Mutating a nanobody against a cupin domain-containing protein

The surface that this nanobody covers on its target, a cupin domain-containing protein, is a patchwork of loops and short stretches of strand. It offers small nonpolar side chains and exposed backbone, interspersed with charged residues.

The target sequence is: MGYRIVDPDDVEVPEGRPCEYRSLTDAGDLDNMAVNLFRADPGEQVPLAYHYHETQEEAFFVLSGTLSVETPERTYEVPEGHLFTVDPESPQRAHNPEDADERVELLAVGAPPAPDDAVAYDPEDD

The starting nanobody, a VHH of 123 residues, is: QVQLQESGGGLVQAGGSLRLSCAASGRTDPLQIMGWFRQAPGKEREFVTAIILVGGNTNYADSVKGRFTISRDNAKNTAYLQMNSLKPEDTAVYYCAGSKNIGTYSESAFAYWGQGTQVTVSS

Residues are numbered sequentially along each chain, without an antibody numbering scheme. Every structure here is computed, and every verdict on binding comes from a prediction about the interface rather than a measurement.

At the outset, binder Gln32 in CDR1, Val54 in CDR2, and Asn101 and Ile102 in CDR3 engage the target segment from Asp116 to Asp122. Binder Ile52, Asn57 and Tyr105 cover target Leu48 and Ala49, while binder Phe47, Asn59 and Tyr105 rest against target Gly16. Each round mutates the best design so far, called the template, and is judged against it.

Round 1 changes binder Ile102 to Pro, which is predicted to impair binding. The isoleucine lies against target His51, Ala118, Val119 and Ala120, whereas the proline variant cannot be placed reliably on the target. Proline has less reach and constrains the backbone, so it plausibly fits this patch less well. The starting design remains the template.

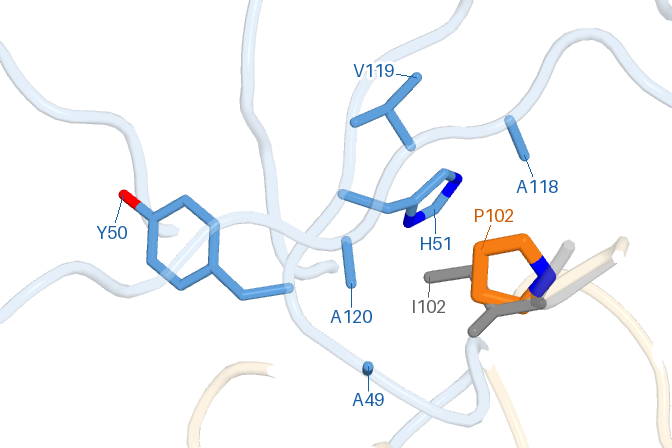
Binder Ile102 to Pro, with the old side chain in gray, the new one in orange, and target residues including His51, Ala118, Val119 and Ala120 in blue. Dashes in these pictures mark polar contacts in a single prediction; only those that persist from model to model count as bonds in the text.

Round 2 combines binder Ile52 to Asp with Tyr105 to Arg and comes out behind in the prediction. In the template, Ile52 touches target Ala49, and Tyr105 covers target Gly16 and Leu48. The variant's binding position is uncertain. Both mutations bring charge to nonpolar contacts, a likely cost, though their shares cannot be separated.

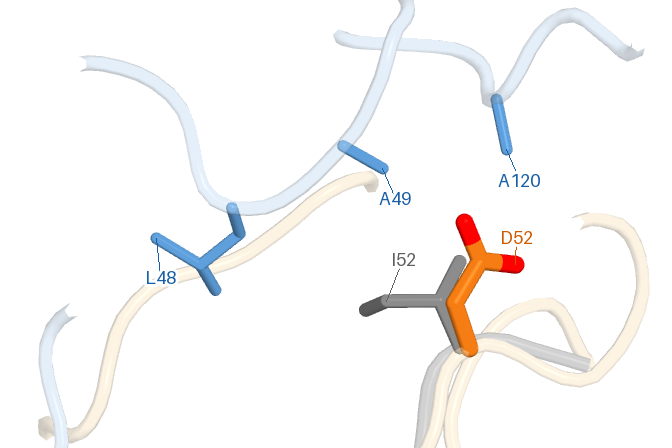
Binder Ile52 to Asp, overlaid on the template's pose beside target Leu48, Ala49 and Ala120.

In round 3, binder Gln32 to Leu and Ile102 to Val are together predicted to impair binding. Gln32 hydrogen-bonds to the backbone of target Ala118 and Ala120, which a leucine side chain cannot do, and valine offers the same strand one carbon less than Ile102. Either loss could matter, but there is no dependable model of the new contacts.

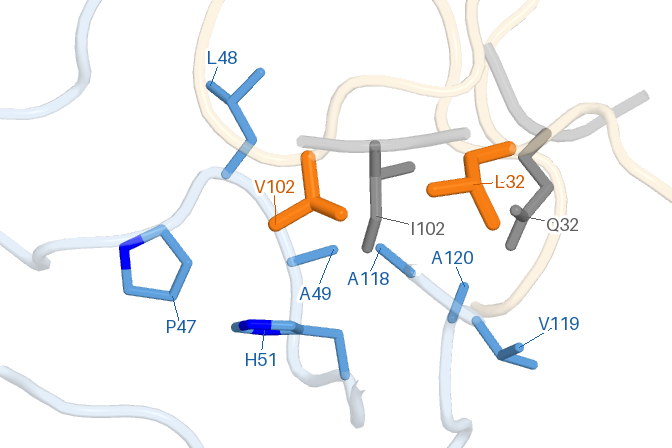
Binder Gln32 to Leu and Ile102 to Val, with target His51 and Ala118 through Ala120.

Binder Asn101 to Thr and Tyr105 to Arg make up round 4, which falls behind in the prediction. The original residues rest on target Asp116 and on target Gly16 and Leu48, respectively, and the variant has no well-defined placement. Arg105 recurs from round 2, which casts suspicion on it without isolating its effect.

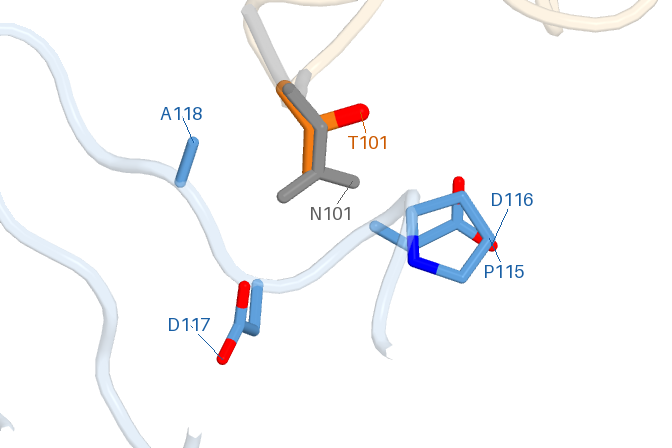
Binder Asn101 to Thr, overlaid on the template's pose near target Pro115 through Ala118.

Round 5 pairs binder Asn57 to Thr with Tyr105 to Glu, and the prediction is impaired binding. Both original residues engage target Leu48, the asparagine by a hydrogen bond to its backbone and the tyrosine by packing. Trading an aromatic ring for a carboxylate probably suits this leucine poorly, although the variant's geometry is unresolved and the threonine may contribute.

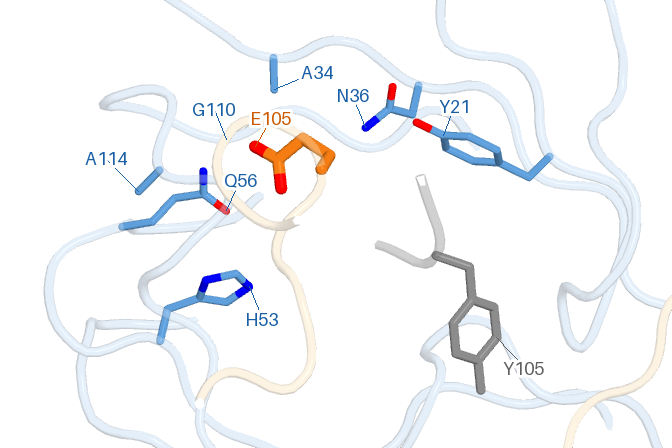
Binder Tyr105 to Glu, overlaid on the template's pose, with target residues including Tyr21, Asn36, His53 and Gln56.

With binder Asn59 to Thr and Thr104 to Val, round 6 comes out behind in the prediction. Asn59 sits against target Gly16, while Thr104 only grazes target Arg17 and Leu48. These modest contacts do not explain the result, and the variant yields no trustworthy complex to compare.

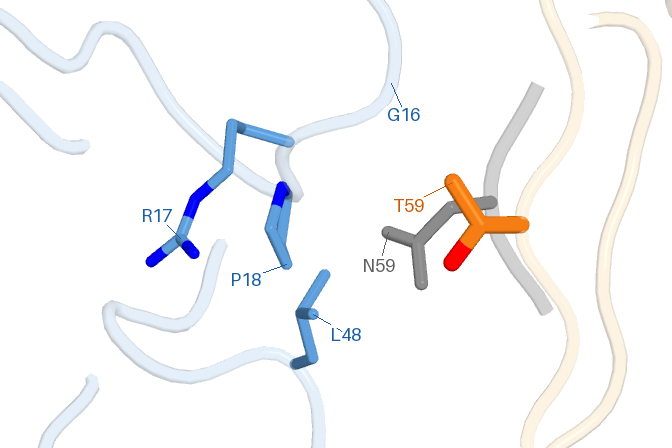
Binder Asn59 to Thr beside target Gly16, Arg17, Pro18 and Leu48.

Round 7, binder Val54 to Pro, is predicted to impair binding. Valine nestles against target Ala120 and Asp122, but where the proline would lie is unclear. Since both residues are nonpolar, the cost may come from side-chain shape or from proline's restriction of the CDR2 backbone.

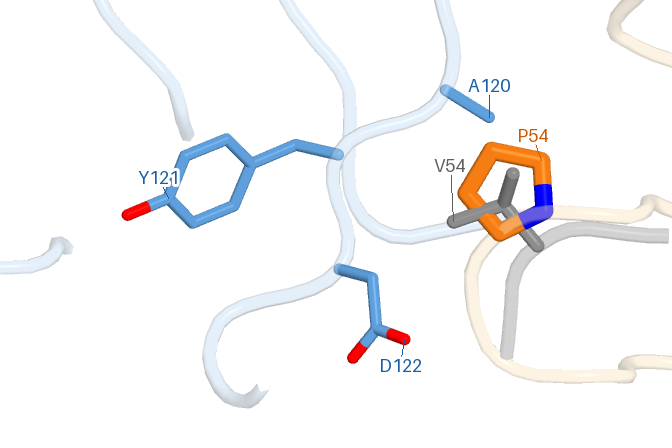
Binder Val54 to Pro beside target Ala120, Tyr121 and Asp122.

Round 8 changes binder Gln32 to Trp, and the variant comes out behind in the prediction. Its position on the target is poorly determined. A bulky indole probably cannot reproduce the amide's hydrogen bonds to the backbone of target Ala118 and Ala120. This reading also fits the leucine of round 3, and here the position is tested alone.

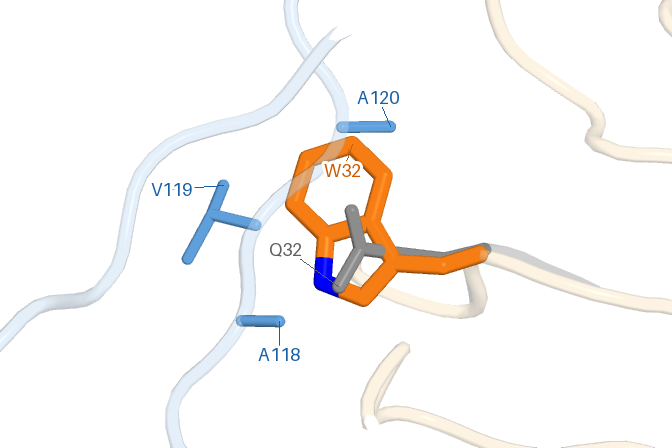
Binder Gln32 to Trp, overlaid on the template's pose near target Ala118, Val119 and Ala120.

Round 9 changes binder Asn57 to Asp, which is predicted to improve binding. The hydrogen bond to the backbone of target Leu48 gives way to one with target Gln45, whose amide is a suitable donor for a carboxylate. Elsewhere, binder Asn101 stops leaning on target Asp116 and hydrogen-bonds to the backbone of target Pro115. The benefit may stem from either rearrangement. The Asp57 design becomes the template.

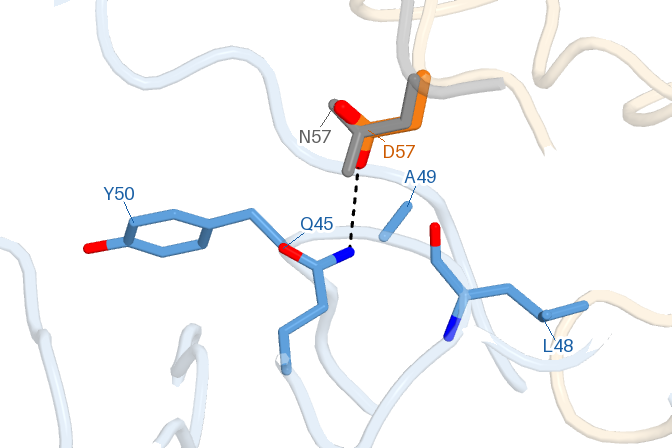
Binder Asn57 to Asp with target Gln45, Leu48, Ala49 and Tyr50.

In round 10, binder Val54 to Leu and Gly55 to Ala put the design far behind in the prediction. Val54 fits against target Ala120 and Asp122, and Gly55 just brushes the latter. The extra bulk may crowd this contact, or the loop may need glycine's flexibility. No reliable complex emerges to distinguish these possibilities.

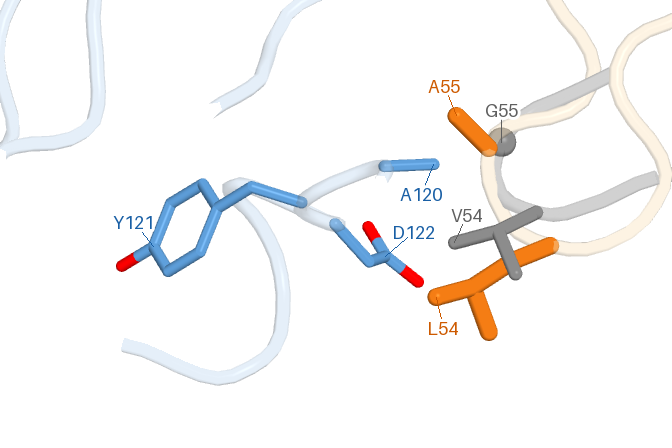
Binder Val54 to Leu and Gly55 to Ala near target Ala120, Tyr121 and Asp122.

Binder Asn59 to Leu, in round 11, is predicted to impair binding. In the current template, the asparagine hydrogen-bonds to the backbone of target Gly16 and lies against that residue and target Pro18. Leucine makes only glancing contact with both. It appears to surrender a polar interaction without adding useful packing.

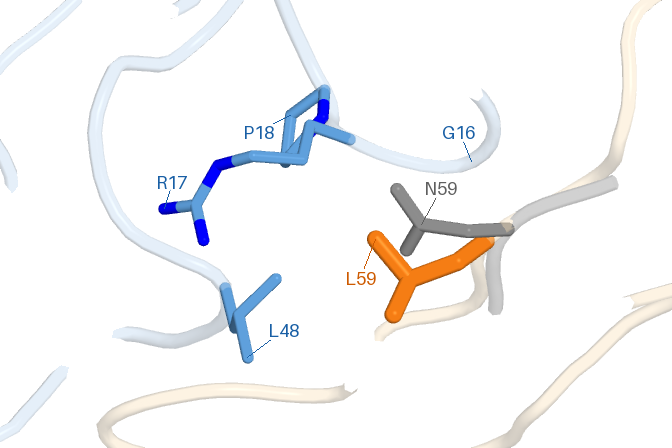
Binder Asn59 to Leu with target Gly16, Arg17, Pro18 and Leu48.

Round 12 introduces binder Asn101 to Tyr and Thr104 to Ile and comes out behind in the prediction. Tyrosine replaces the hydrogen bond to the backbone of target Pro115 with packing against target Asp116, Asp117 and Val119. Position 104 stays peripheral, skimming target Arg17 and Tyr21 instead of Arg17 and Leu48. Binder Ile102 gains a backbone-to-backbone hydrogen bond with target Ala118, while binder Gln32 loses its bond to that residue. The new interactions seemingly do not repay those lost.

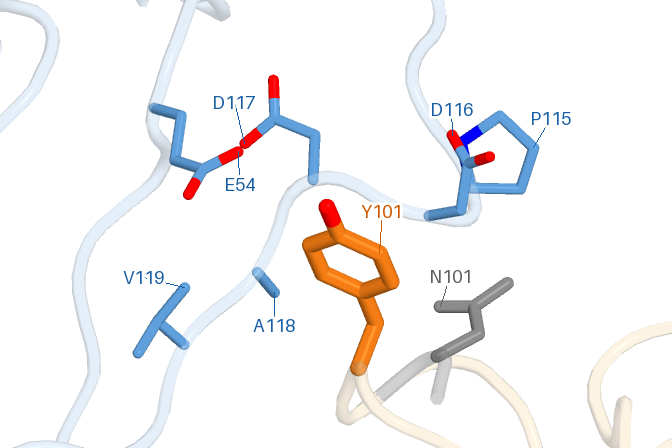
Binder Asn101 to Tyr with target Glu54 and Pro115 through Val119.

Round 13 tests binder Asp57 to Ser with Ile102 to Phe, a pair predicted to impair binding greatly. It removes the carboxylate that bonds to target Gln45 and puts a large ring where isoleucine meets target His51 and Ala118 through Ala120. The variant cannot be positioned with confidence. Taken with the proline and valine variants, this suggests a preference for isoleucine's shape, though only proline is tested alone.

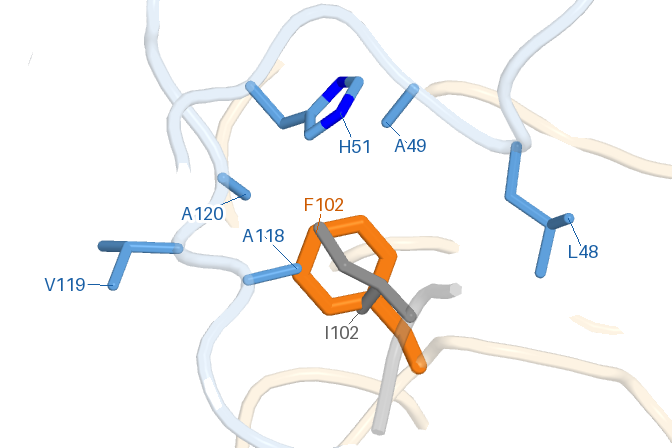
Binder Ile102 to Phe among target Leu48, Ala49, His51 and Ala118 through Ala120.

In round 14, binder Leu31 to Ile and Gly103 to Glu put the design far ahead in the prediction. Position 31 has no persistent target contact before or after. Glu103 keeps the backbone hydrogen bond that glycine makes to target Arg17 and adds packing against target Ala118. Meanwhile, binder Phe47 leaves target Gly16, and binder Asn59 leaves target Pro18. A side chain at 103 may fill unused space or steady CDR3, but an indirect effect of Ile31 cannot be excluded. Both mutations enter the template.

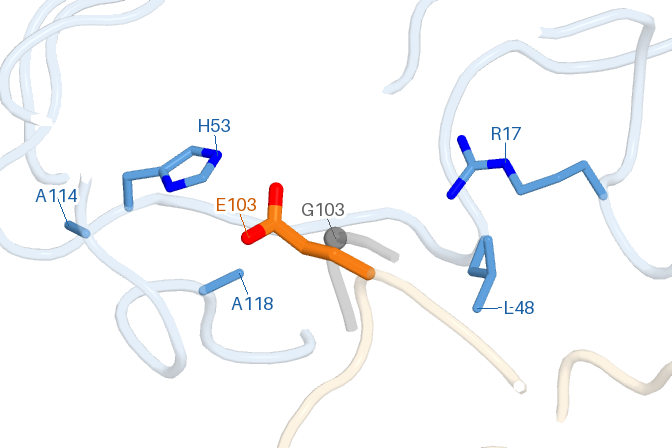
Binder Gly103 to Glu with target Arg17, Leu48, His53, Ala114 and Ala118.

Round 15 combines binder Ile52 to Glu with Tyr105 to Ile and is predicted to impair binding severely. Ile52 now contacts target Leu48 and Ala49, and Tyr105 also rests on that leucine. The variant's contacts are uncertain, but adding a charge and removing a broad ring would plausibly disrupt this nonpolar cluster.

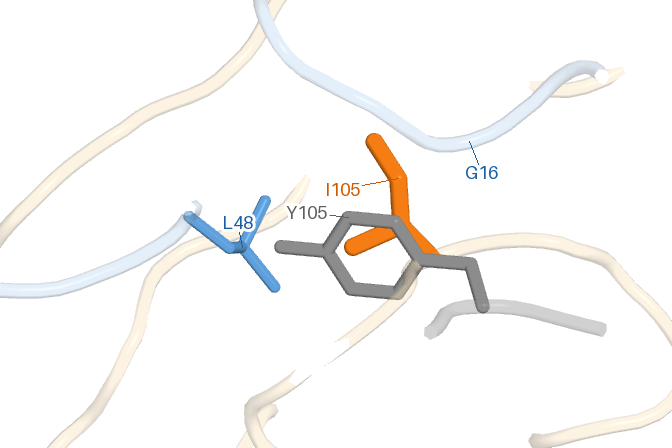
Binder Tyr105 to Ile beside target Gly16 and Leu48.

Round 16, binder Asp57 to Asn with Ala109 to Ser, comes out about level in the prediction. Asn57 keeps the aspartate's contact with target Ala49 but lacks its hydrogen bond to target Gln45, and binder Asn59 loses both its bond and its packing at target Gly16. Neither residue at 109 engages the target steadily. The lost interactions thus seem dispensable in this setting, a caution against crediting round 9 to one hydrogen bond. The template is unchanged.

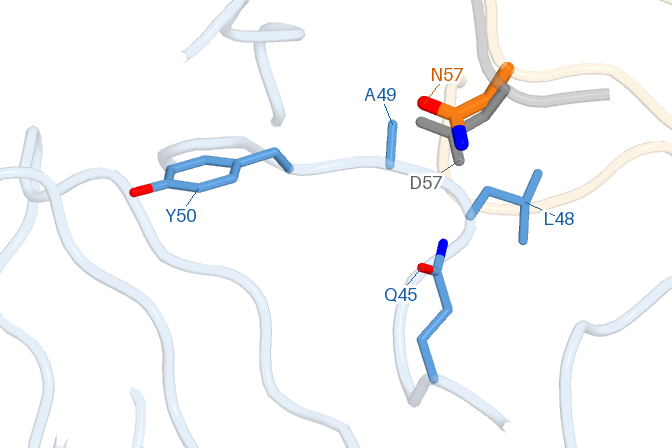
Binder Asp57 to Asn with target Gln45, Leu48, Ala49 and Tyr50.

With binder Ile52 to Arg and Asp57 to Leu, round 17 falls far behind in the prediction. Arginine replaces a nonpolar contact with target Leu48 and Ala49, and leucine cannot hydrogen-bond to target Gln45. No convincing arrangement of the complex is found. Because that bond seems dispensable in round 16, the long, charged residue at 52 is the likelier cause.

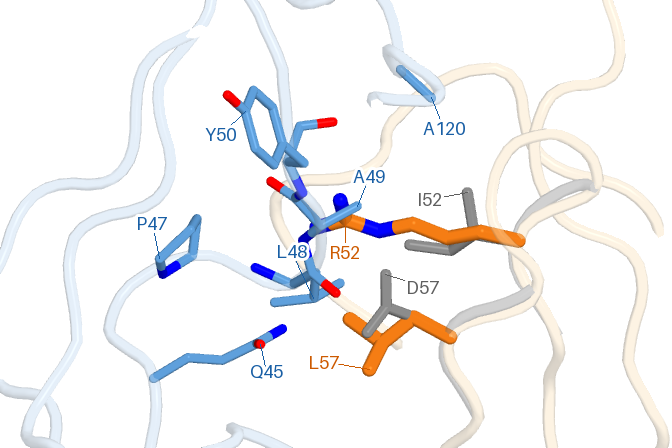
Binder Ile52 to Arg and Asp57 to Leu, overlaid on the template's pose near target Gln45, Leu48, Ala49 and Ala120.

Round 18 pairs binder Asp57 to Tyr with Asn59 to Gly, and the prediction is improved binding. Tyrosine gives up the hydrogen bond to target Gln45 and spreads across target Gln45, Leu48 and Ala49. Glycine loses the bond to the backbone of target Gly16 and hardly reaches it. Binder Asp62, in the framework, now meets target Glu15 through packing and a backbone hydrogen bond. On the other hand, binder Ile102 loses contact with target His51, and binder Glu103 approaches the similarly charged target Glu58. Broader packing and the framework contact may outweigh these costs, though neither mutation can be credited alone. Both are kept.

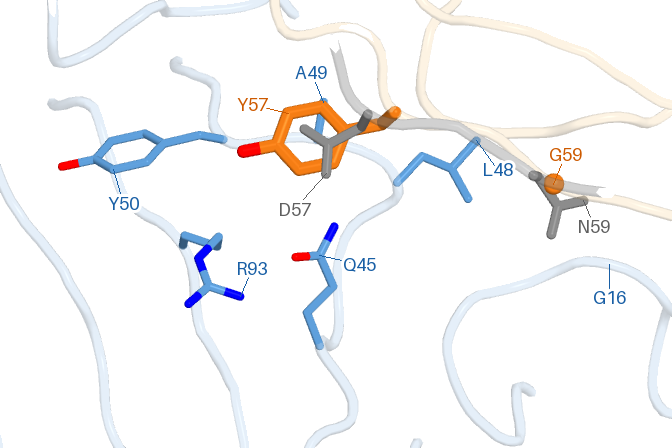
Binder Asp57 to Tyr and Asn59 to Gly, with target residues including Gly16, Gln45, Leu48 and Ala49.

The best design overall is that of round 18, which differs from the start by Leu31 to Ile, Asn57 to Tyr, Asn59 to Gly and Gly103 to Glu. It comes out far ahead of the starting nanobody in the prediction, and its interface is modelled with confidence.

Its sequence is: QVQLQESGGGLVQAGGSLRLSCAASGRTDPIQIMGWFRQAPGKEREFVTAIILVGGYTGYADSVKGRFTISRDNAKNTAYLQMNSLKPEDTAVYYCAGSKNIETYSESAFAYWGQGTQVTVSS

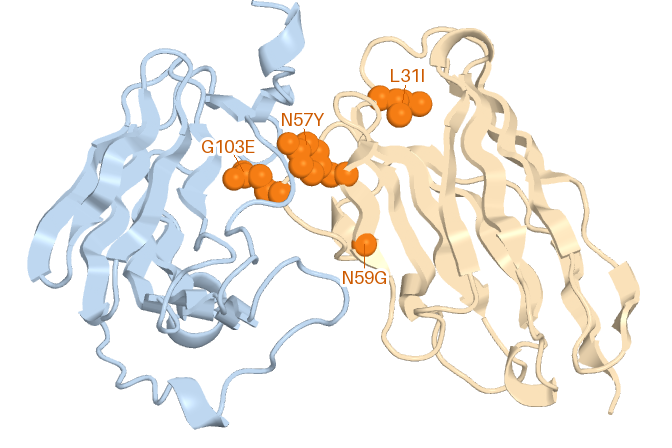
The whole final complex, with the target in pale blue, the binder in pale orange, and the side chains that differ from the start as orange spheres.

Along the target segment from Pro115 to Asp122, the predictions favor amides that bond to exposed backbone, at binder Gln32 and Asn101, alongside compact branched side chains at Val54 and Ile102. Binder Lys100 adds packing against target Asp116. Over target Leu48 and Ala49, they favor nonpolar and aromatic cover from binder Ile52, Tyr105 and Tyr57, the last tested only with Gly59. They also favor binder Glu103, tested only with Ile31. In the final model it rests on target Ala118 and hydrogen-bonds to target His53 and, through its backbone, to target Arg17. Like charges sit close together at binder Glu103 and target Glu58, and at binder Asp62 and target Glu15, and appear to be tolerated.

The predictions argue against proline at binder positions 54 and 102, tryptophan at 32 and leucine at 59. With less certainty, because the mutations come in pairs, they discourage charge at 52, loss of the ring at 105, added bulk at 54, 55 and 101, and resizing of 102. Overall, they favor a binder that preserves its close fit to the target's Ala118 to Ala120 strand and its cover of target Leu48 while extending its packing next to them.